# A nanobody against a RelE/ParE family toxin

The site on this toxin, from a type II toxin-antitoxin system of Bacillota, posed a problem of mixed chemistry. A binder had to cover a largely nonpolar helix face bearing a tryptophan while also accommodating neighbouring loops, with their charges and backbone groups. Structures and outcomes alike were computed, so predictions rather than assays decided every comparison.

Target sequence: MDRIKIYKPPDGPAQTAEFIEGLEPKLRDKVIRQILYLSRMSPAELREPHYKHFSIEKYQSLYELRERGRVVVRIIFTPCPNGDYLLLHAFVKRQKRDTEKALEHSLRLLASLWDHPEYAVEYIVKEENRK

Starting nanobody: QVQLVESGGGLVQAGGSLRLSCAASGRSISNYVLAWFRQAPGKEREFVAAVFWNGPTLYADSVKGRFTISRDNAKNTVFLQMNSLKPEDTAVYYCAALEYLTGSSKPPLKNYWGQGTQVTVSS

The predicted pose of the binder on its target:
């Protein structure tokens, strides 16, 4: 997907991509569409209800994509200087503490790019997702 | 290409202060995430602090409240103000710049590292 990168370590899956692929088809399609919209926006255009920028100093590099269906889906991402977005971590939000855990985890993933910049790869949507 | 040169290291007494500088050349740092790392002999390199291209900062827990990272894009320079230094802060300090998705290229992100500057904190 143009201008969308995703975090993928070599010895593991792209967690966010596999999370999206495992959603119920209707919710999955809504999430993929929202990522397509993201790919066409600048950070200044990102607004509720589908996007949040975190105001707490520690997390100010991070944004959240928001969708819902039978479950509440969140995707933590960060804007890049070239206009790309890097998807870091996806989760089902059930409790308030889930967001803090995801933000802390996402900061660790960002930190790993200092030693492993190759972990930021192009996001590819599987064609079979229509099923 | 980005070349990074650190300066300001030296010997200091515990409780003292140092200010490290990292001069960048070749390209503007305005679109990079900039960081300081450190490595003590026989240990793995560890993260110290970072400042993002759009302002946010991040610190390792071990230095939070004592160290301050800053950047001056006009001077193409990043700084680390180190206060309340402890013997455990003794290390070679490295400046780093992450080419954080600055191009549309398929190749992985690139990072750039300085040569390092020695900081020694005596008890």
């Amino acid at each position: 997907m143009d201008r969308i990168k995703i975090y993928k370590p070599p010895d593991g899956p792209a967690q966010t991509a596999e999370f999206i692929e495992g959603l119920e088809p209707k919710l999955r399609d809504k999430v993929i569409r929202q990522i397509l919209y993201l790919s066409r926006m600048s950070p200044a255009e990102l607004r509720e209800p589908h996007y949040k920028h975190f105001s707490i100093e520690k997390y100010q590099s991070l944004y959240e994509l928001r969708e819902r269906g039978r479950v509440v889906v969140r995707i933590i991402f960060t804007p890049c200087p070239n206009g790309d977005y890097l998807l870091l971590h996806a989760f089902v939000k059930r409790q308030k503490r889930d967001t803090e855990k995801a933000l802390e985890h996402s900061l660790r993933l960002l930190a790993s790019l200092w030693d492993h910049p190759e972990y930021a790869v192009e996001y590819i949507v599987k064609e079979e997702n229509r099923k | 290409q980005v070349q990074l040169v650190e300066s300001g290291g030296g010997l200091v007494q515990a409780g003292g202060s140092l200010r490290l500088s990292c001069a960048a050349s070749g390209r503007s740092i305005s679109n990079y995430v900039l960081a300081w790392f450190r490595q003590a002999p026989g240990k793995e390199r560890e993260f110290v602090a970072a400042v993002f291209w759009n302002g946010p900062t991040l610190y390792a827990d071990s230095v939070k409240g004592r160290f301050t990272i800053s950047r001056d894009n006009a001077k193409n320079t990043v700084f680390l103000q180190m206060n309340s230094l402890k013997p455990e802060d003794t290390a070679v300090y490295y400046c780093a710049a992450l080419e954080y998705l600055t191009g549309s290229s398929k190749p992985p992100l690139k990072n750039y590292w300085g040569q390092g500057t020695q900081v020694t904190v005596s008890s």

Residues are numbered sequentially along each chain, without an antibody numbering scheme. In the starting model, CDR1, CDR3 and framework residues surrounded target W114, binder R45 formed a salt bridge with target D115, and CDR2 and CDR3 met the target around C80 and P81. Each round made swaps in the binder and compared the variant with the reference, the best design up to then.

## 1. L101F

In CDR3, L101 lay against target K5 and C80 and made a backbone hydrogen bond to target N82. After L101F, the binder was predicted to hold the target about as tightly as the reference, which stayed in place. The ring met target C80 and P81, giving up the K5 contact and the hydrogen bond. The gains and losses may have cancelled.

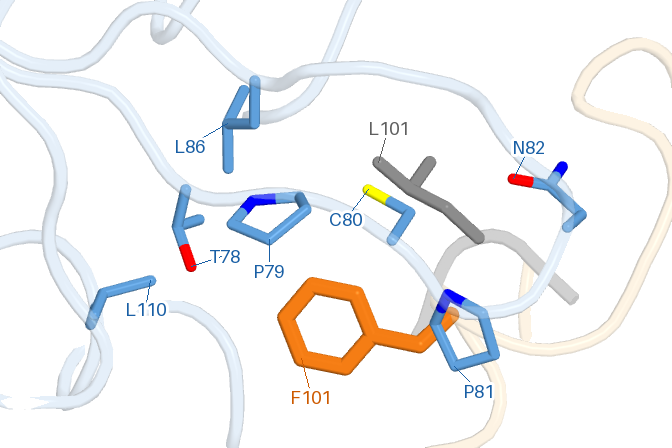
L101F near target C80, P81 and N82, with the old side chain in gray, the new one in orange and target residues in blue. In every panel, a dashed line is a polar contact in that particular model; some don't hold up in repeat predictions, and the text doesn't count them.

## 2. L98Y

L98, also in CDR3, rested on target L113 and W114. Predicted binding for L98Y showed a loss relative to the reference, and the swap was dropped. The variant could not be placed reliably. A broad, rigid ring with a hydroxyl probably fitted this nonpolar spot poorly.

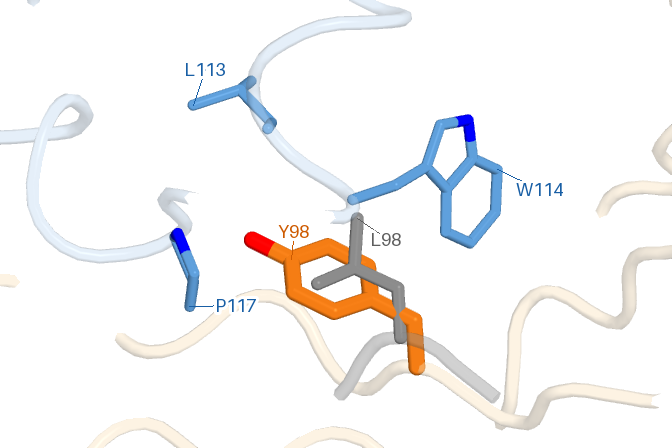
L98Y beside target L113, W114 and P117.

## 3. T57G

T57 in CDR2 only grazed target E57. Modelled binding after T57G was reduced, and threonine stayed. No dependable pose emerged, and so faint a contact does not explain the loss. Glycine may have loosened the loop.

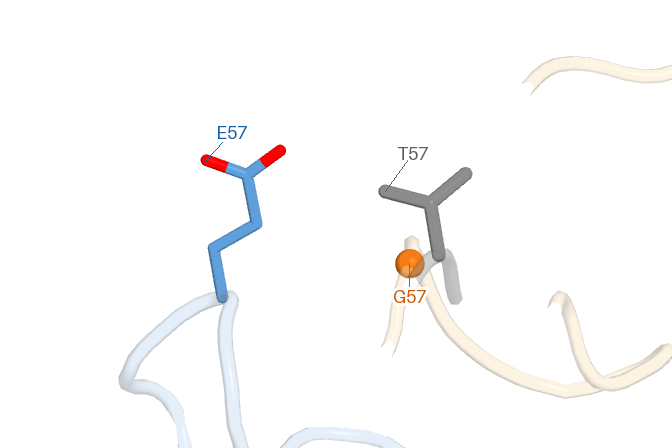
T57G near target E57.

## 4. L34R and W53Q

L34 in CDR1 brushed target W114, while W53 in CDR2 covered target C80 and P81. The binder with L34R and W53Q was predicted to underperform the reference, so neither was kept. Its placement was uncertain. Arginine may have disturbed a position that usually faces the nanobody's core, or glutamine may have offered too little nonpolar surface; the pairing left the cause open.

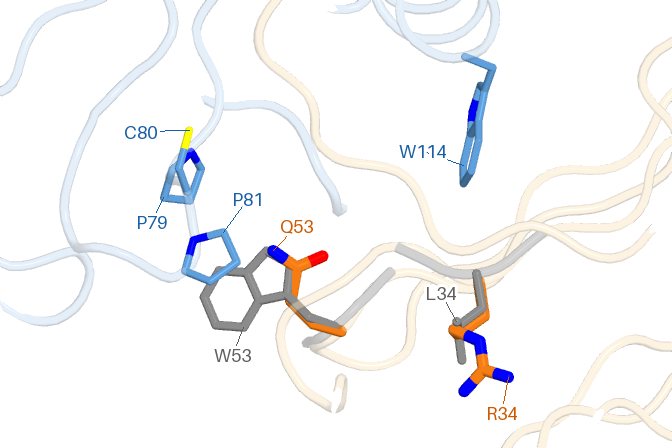
W53Q and L34R, laid onto the earlier design's pose, with target P79, C80, P81 and W114.

## 5. L98M

This swap replaced the CDR3 leucine on target L113 and W114 with methionine. Against the reference, L98M was predicted to bind far more tightly, and it became the new reference. Methionine touched the same residues, so the gain probably came from fit. Its flexible, unbranched chain could settle against the indole in a way that neither leucine nor tyrosine could, and sulfur interacts well with aromatic rings.

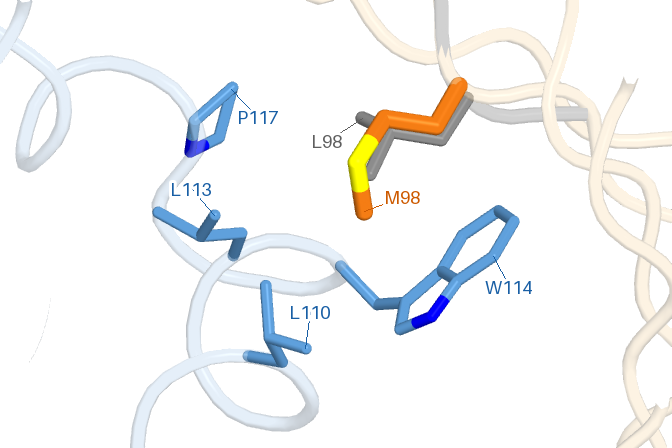
L98M among target L110, L113, W114 and P117.

## 6. P56A and P108V

P56 in CDR2 contacted target Q60 and S61, and P108 in CDR3 now only skimmed target P117. Together, P56A and P108V helped predicted binding, and both were carried forward. A56 kept the same partners, while V108 reached target K5, A120 and V121. Binder Y100 also gained contact with target P81, and binder L109 with target L113. The wider nonpolar coverage is a plausible cause, but neither swap was tried alone.

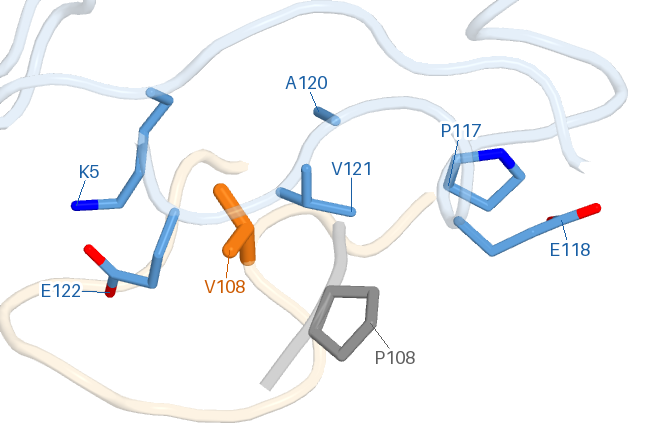
P108V near target K5, P117, A120 and V121.

## 7. L109S

L109 in CDR3 spanned target L113, P117 and A120. After L109S, the binder was expected to hold the target far more loosely than the reference, and leucine stayed. Serine retained only P117, and binder V108 lost target V121. New contacts from binder F52 to target L110 and from binder Y100 to target L113 did not compensate. A small polar side chain probably left this hydrophobic patch poorly covered.

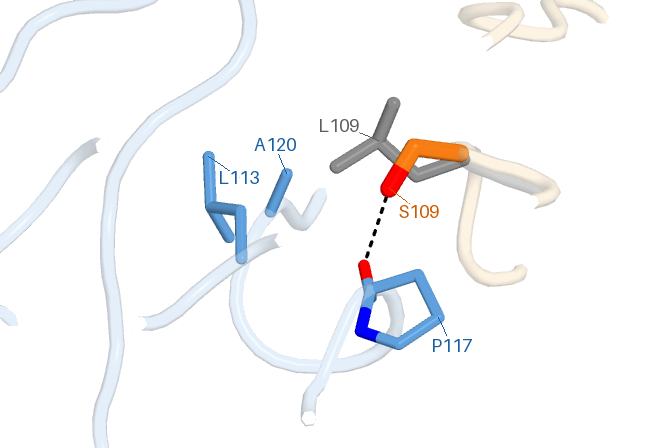
L109S facing target L113, P117 and A120.

## 8. A96W

A96, at the base of CDR3, sat against target W114. The computed result for A96W was a large loss of binding relative to the reference, and it was discarded. The model found no convincing arrangement. The added indole probably filled space that the target's own tryptophan needed.

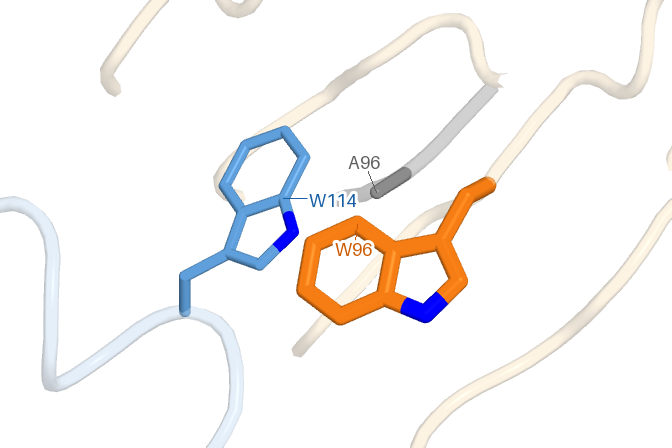
A96W next to target W114.

## 9. A35V

A35 in CDR1 also touched target W114. Predicted binding after A35V was greatly reduced, leaving the reference unchanged. The pose was again unreliable. Valine is only modestly larger than alanine, which suggested that the pocket around W114 had little room to spare here.

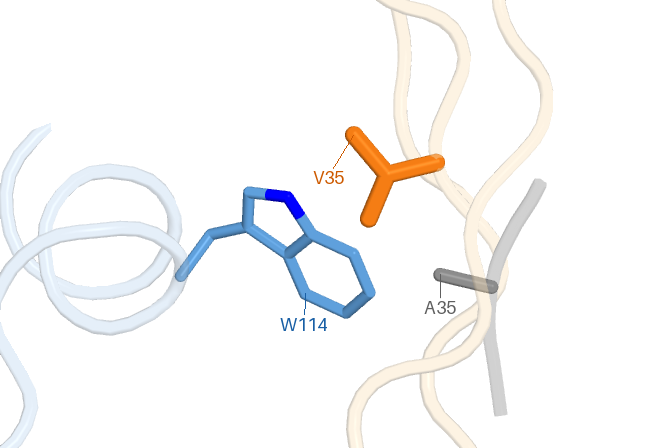
A35V next to target W114.

## 10. W53M

W53 in CDR2 lay across target P79, C80 and P81. The binder with W53M underperformed the reference in the prediction and was set aside. Methionine reached only P81, although binder F52 picked up target L110. This proline-rich stretch seemed to favor a broad aromatic face, consistent with the earlier variant containing W53Q.

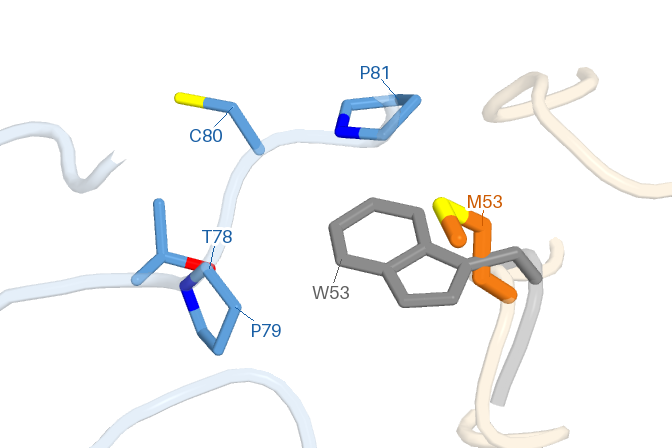
W53M beside target P79, C80 and P81.

## 11. V33D

V33 in CDR1 bordered target W114. Set against the reference, V33D was predicted to bind far more tightly and took its place. D33 touched target P81 as well as W114. Binder F47 gained target A111, binder F52 gained target L110, and binder W53 formed a hydrogen bond to the backbone of target P79. No salt bridge appeared to account for a charge being welcome here. Aspartate may instead have helped seat the surrounding loops.

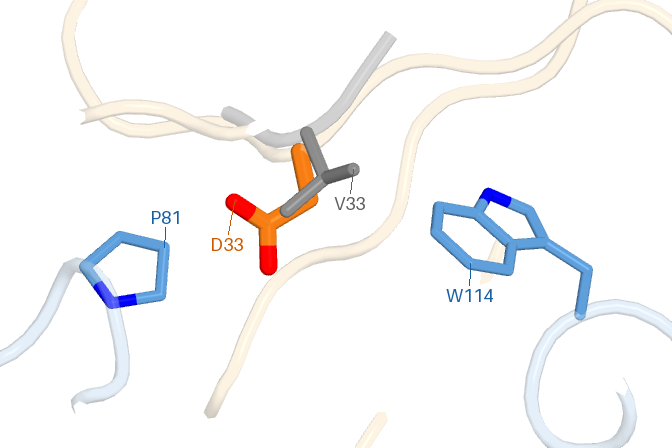
V33D with target P81 and W114.

## 12. L101T and N111F

Both positions lay in CDR3. L101 made a backbone hydrogen bond to target N82, while N111 touched target W114 and hydrogen-bonded to the backbone of target L113 and W114. L101T with N111F badly hurt predicted binding, and both were dropped. No trustworthy pose remained. Phenylalanine could not reproduce the amide's hydrogen bonds, a likely cost, though threonine may also have altered the loop.

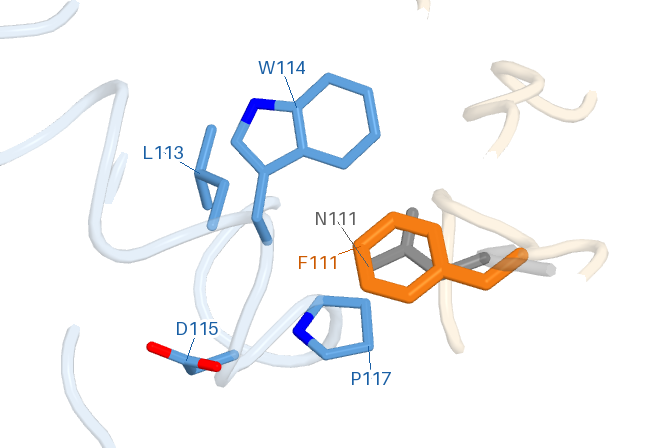
N111F near target L113, W114, D115 and P117.

## 13. D33N and N111D

D33 in CDR1 contacted target P81 and W114, and N111 in CDR3 engaged the target backbone at L113 and W114. After D33N and N111D, the modelled grip was far looser than the reference's, and neither swap was kept. N33 retained only W114, D111 had no stable partner, and the pose shifted.

Binder R45 lost its salt bridge to target D115, and binder F47 left target A111. Binder F52 traded target S61 for A111, while binder N31 and N54 met target P81 and S61 respectively. Aspartate lacks asparagine's side-chain hydrogen bond donor and may have been repelled by target D115, but D33N could share the blame.

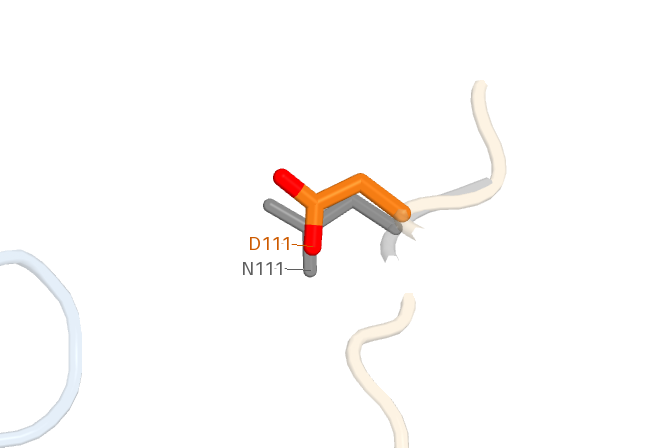
N111D, with the old binder laid onto the new pose and no target residue close enough to draw.

## 14. L109F

In the reference, L109 of CDR3 now rested on target P117 and A120. Predicted binding for L109F showed a loss, so leucine remained. The ring kept those partners and added target C80, L86 and L113. However, binder D33 lost target P81, and binder Y100 lost its backbone hydrogen bond to target N82. The extra bulk apparently won local contacts at the expense of the fit nearby.

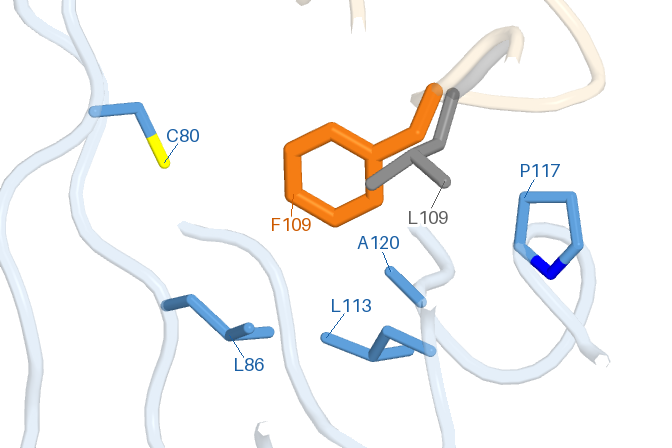
L109F among target C80, L86, L113, P117 and A120.

## 15. L58V

L58 in CDR2 leaned on target L107. Computed binding after L58V was about unchanged, and the reference stood. Valine made only glancing contact with target K58, S61 and L107, and binder F47 lost target A111. This edge of the interface seemed to tolerate a shorter side chain.

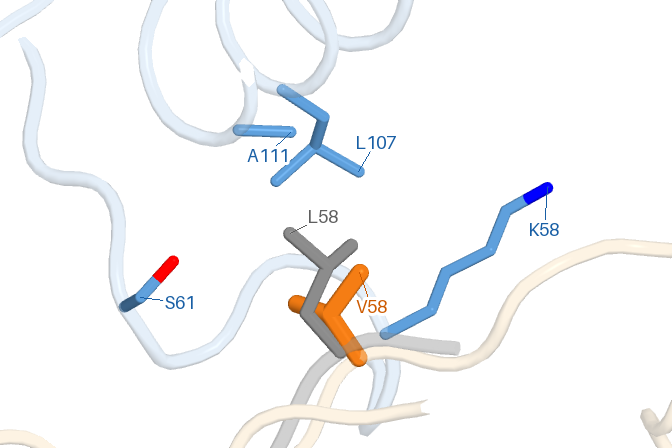
L58V near target K58, S61, L107 and A111.

## 16. L109Y

Tyrosine replaced the CDR3 leucine on target P117 and A120. The binder with L109Y was predicted to underperform the reference and was not kept. Y109 added target L113, and binder Y100 gained contact with target K5 and hydrogen bonds to target K5 and D84. Yet binder D33 lost target P81, and binder Y100 and L101 lost their backbone hydrogen bonds to target N82. As with phenylalanine, the ring probably displaced CDR3 from its better position.

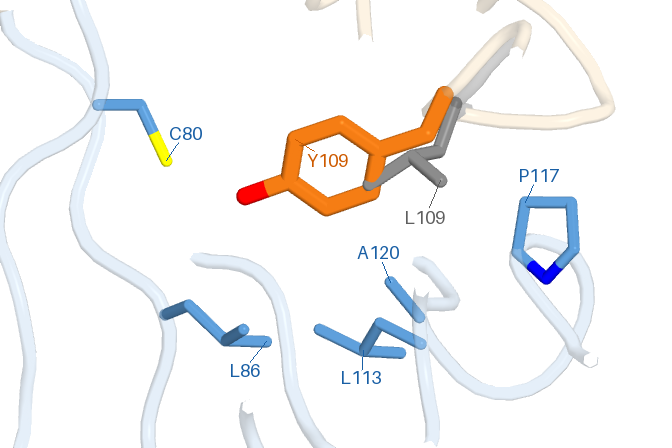
L109Y among target C80, L86, L113, P117 and A120.

## What this target wants from a binder

The best design came from round 11 and carried V33D, P56A, L98M and P108V. It was predicted to bind far better than the starting nanobody, with a confidently modelled interface.

Final nanobody: QVQLVESGGGLVQAGGSLRLSCAASGRSISNYDLAWFRQAPGKEREFVAAVFWNGATLYADSVKGRFTISRDNAKNTVFLQMNSLKPEDTAVYYCAAMEYLTGSSKPVLKNYWGQGTQVTVSS

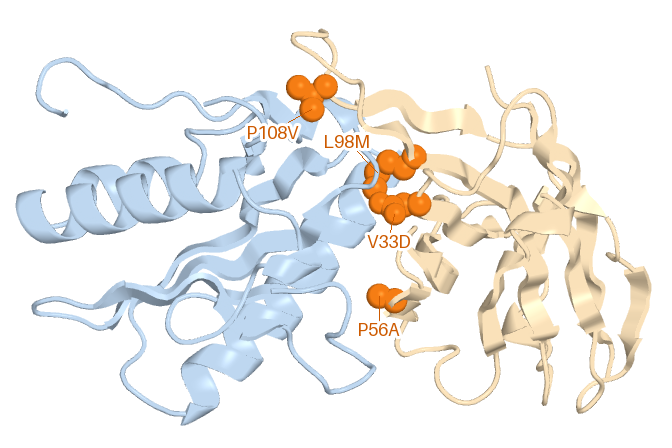
The final complex, with the target in pale blue, the binder in pale orange and side chains that differ from the start as orange spheres.

The predictions favored a close-fitting pocket for target W114, with small alanines at binder positions 35 and 96, flexible methionine at 98, and the aromatic binder residues F37, F52 and W113 around it. Aspartate was preferred to valine at binder position 33. Target P79 to P81 suited the broad ring of binder W53, and target P117 and A120 suited a medium aliphatic side chain, leucine, at 109. Binder A56 and V108 were supported only as a pair.

The favored design also kept binder N111 bonded to the target helix backbone, binder Y100 and L101 bonded to target N82, and binder R45 paired with target D115, although these interactions were not tested in isolation. The predictions argued against added bulk at binder positions 35 and 96, tyrosine at 98, glycine at 57, and serine or the aromatic rings tried at 109. Extra contacts did not pay when they disturbed the fit elsewhere.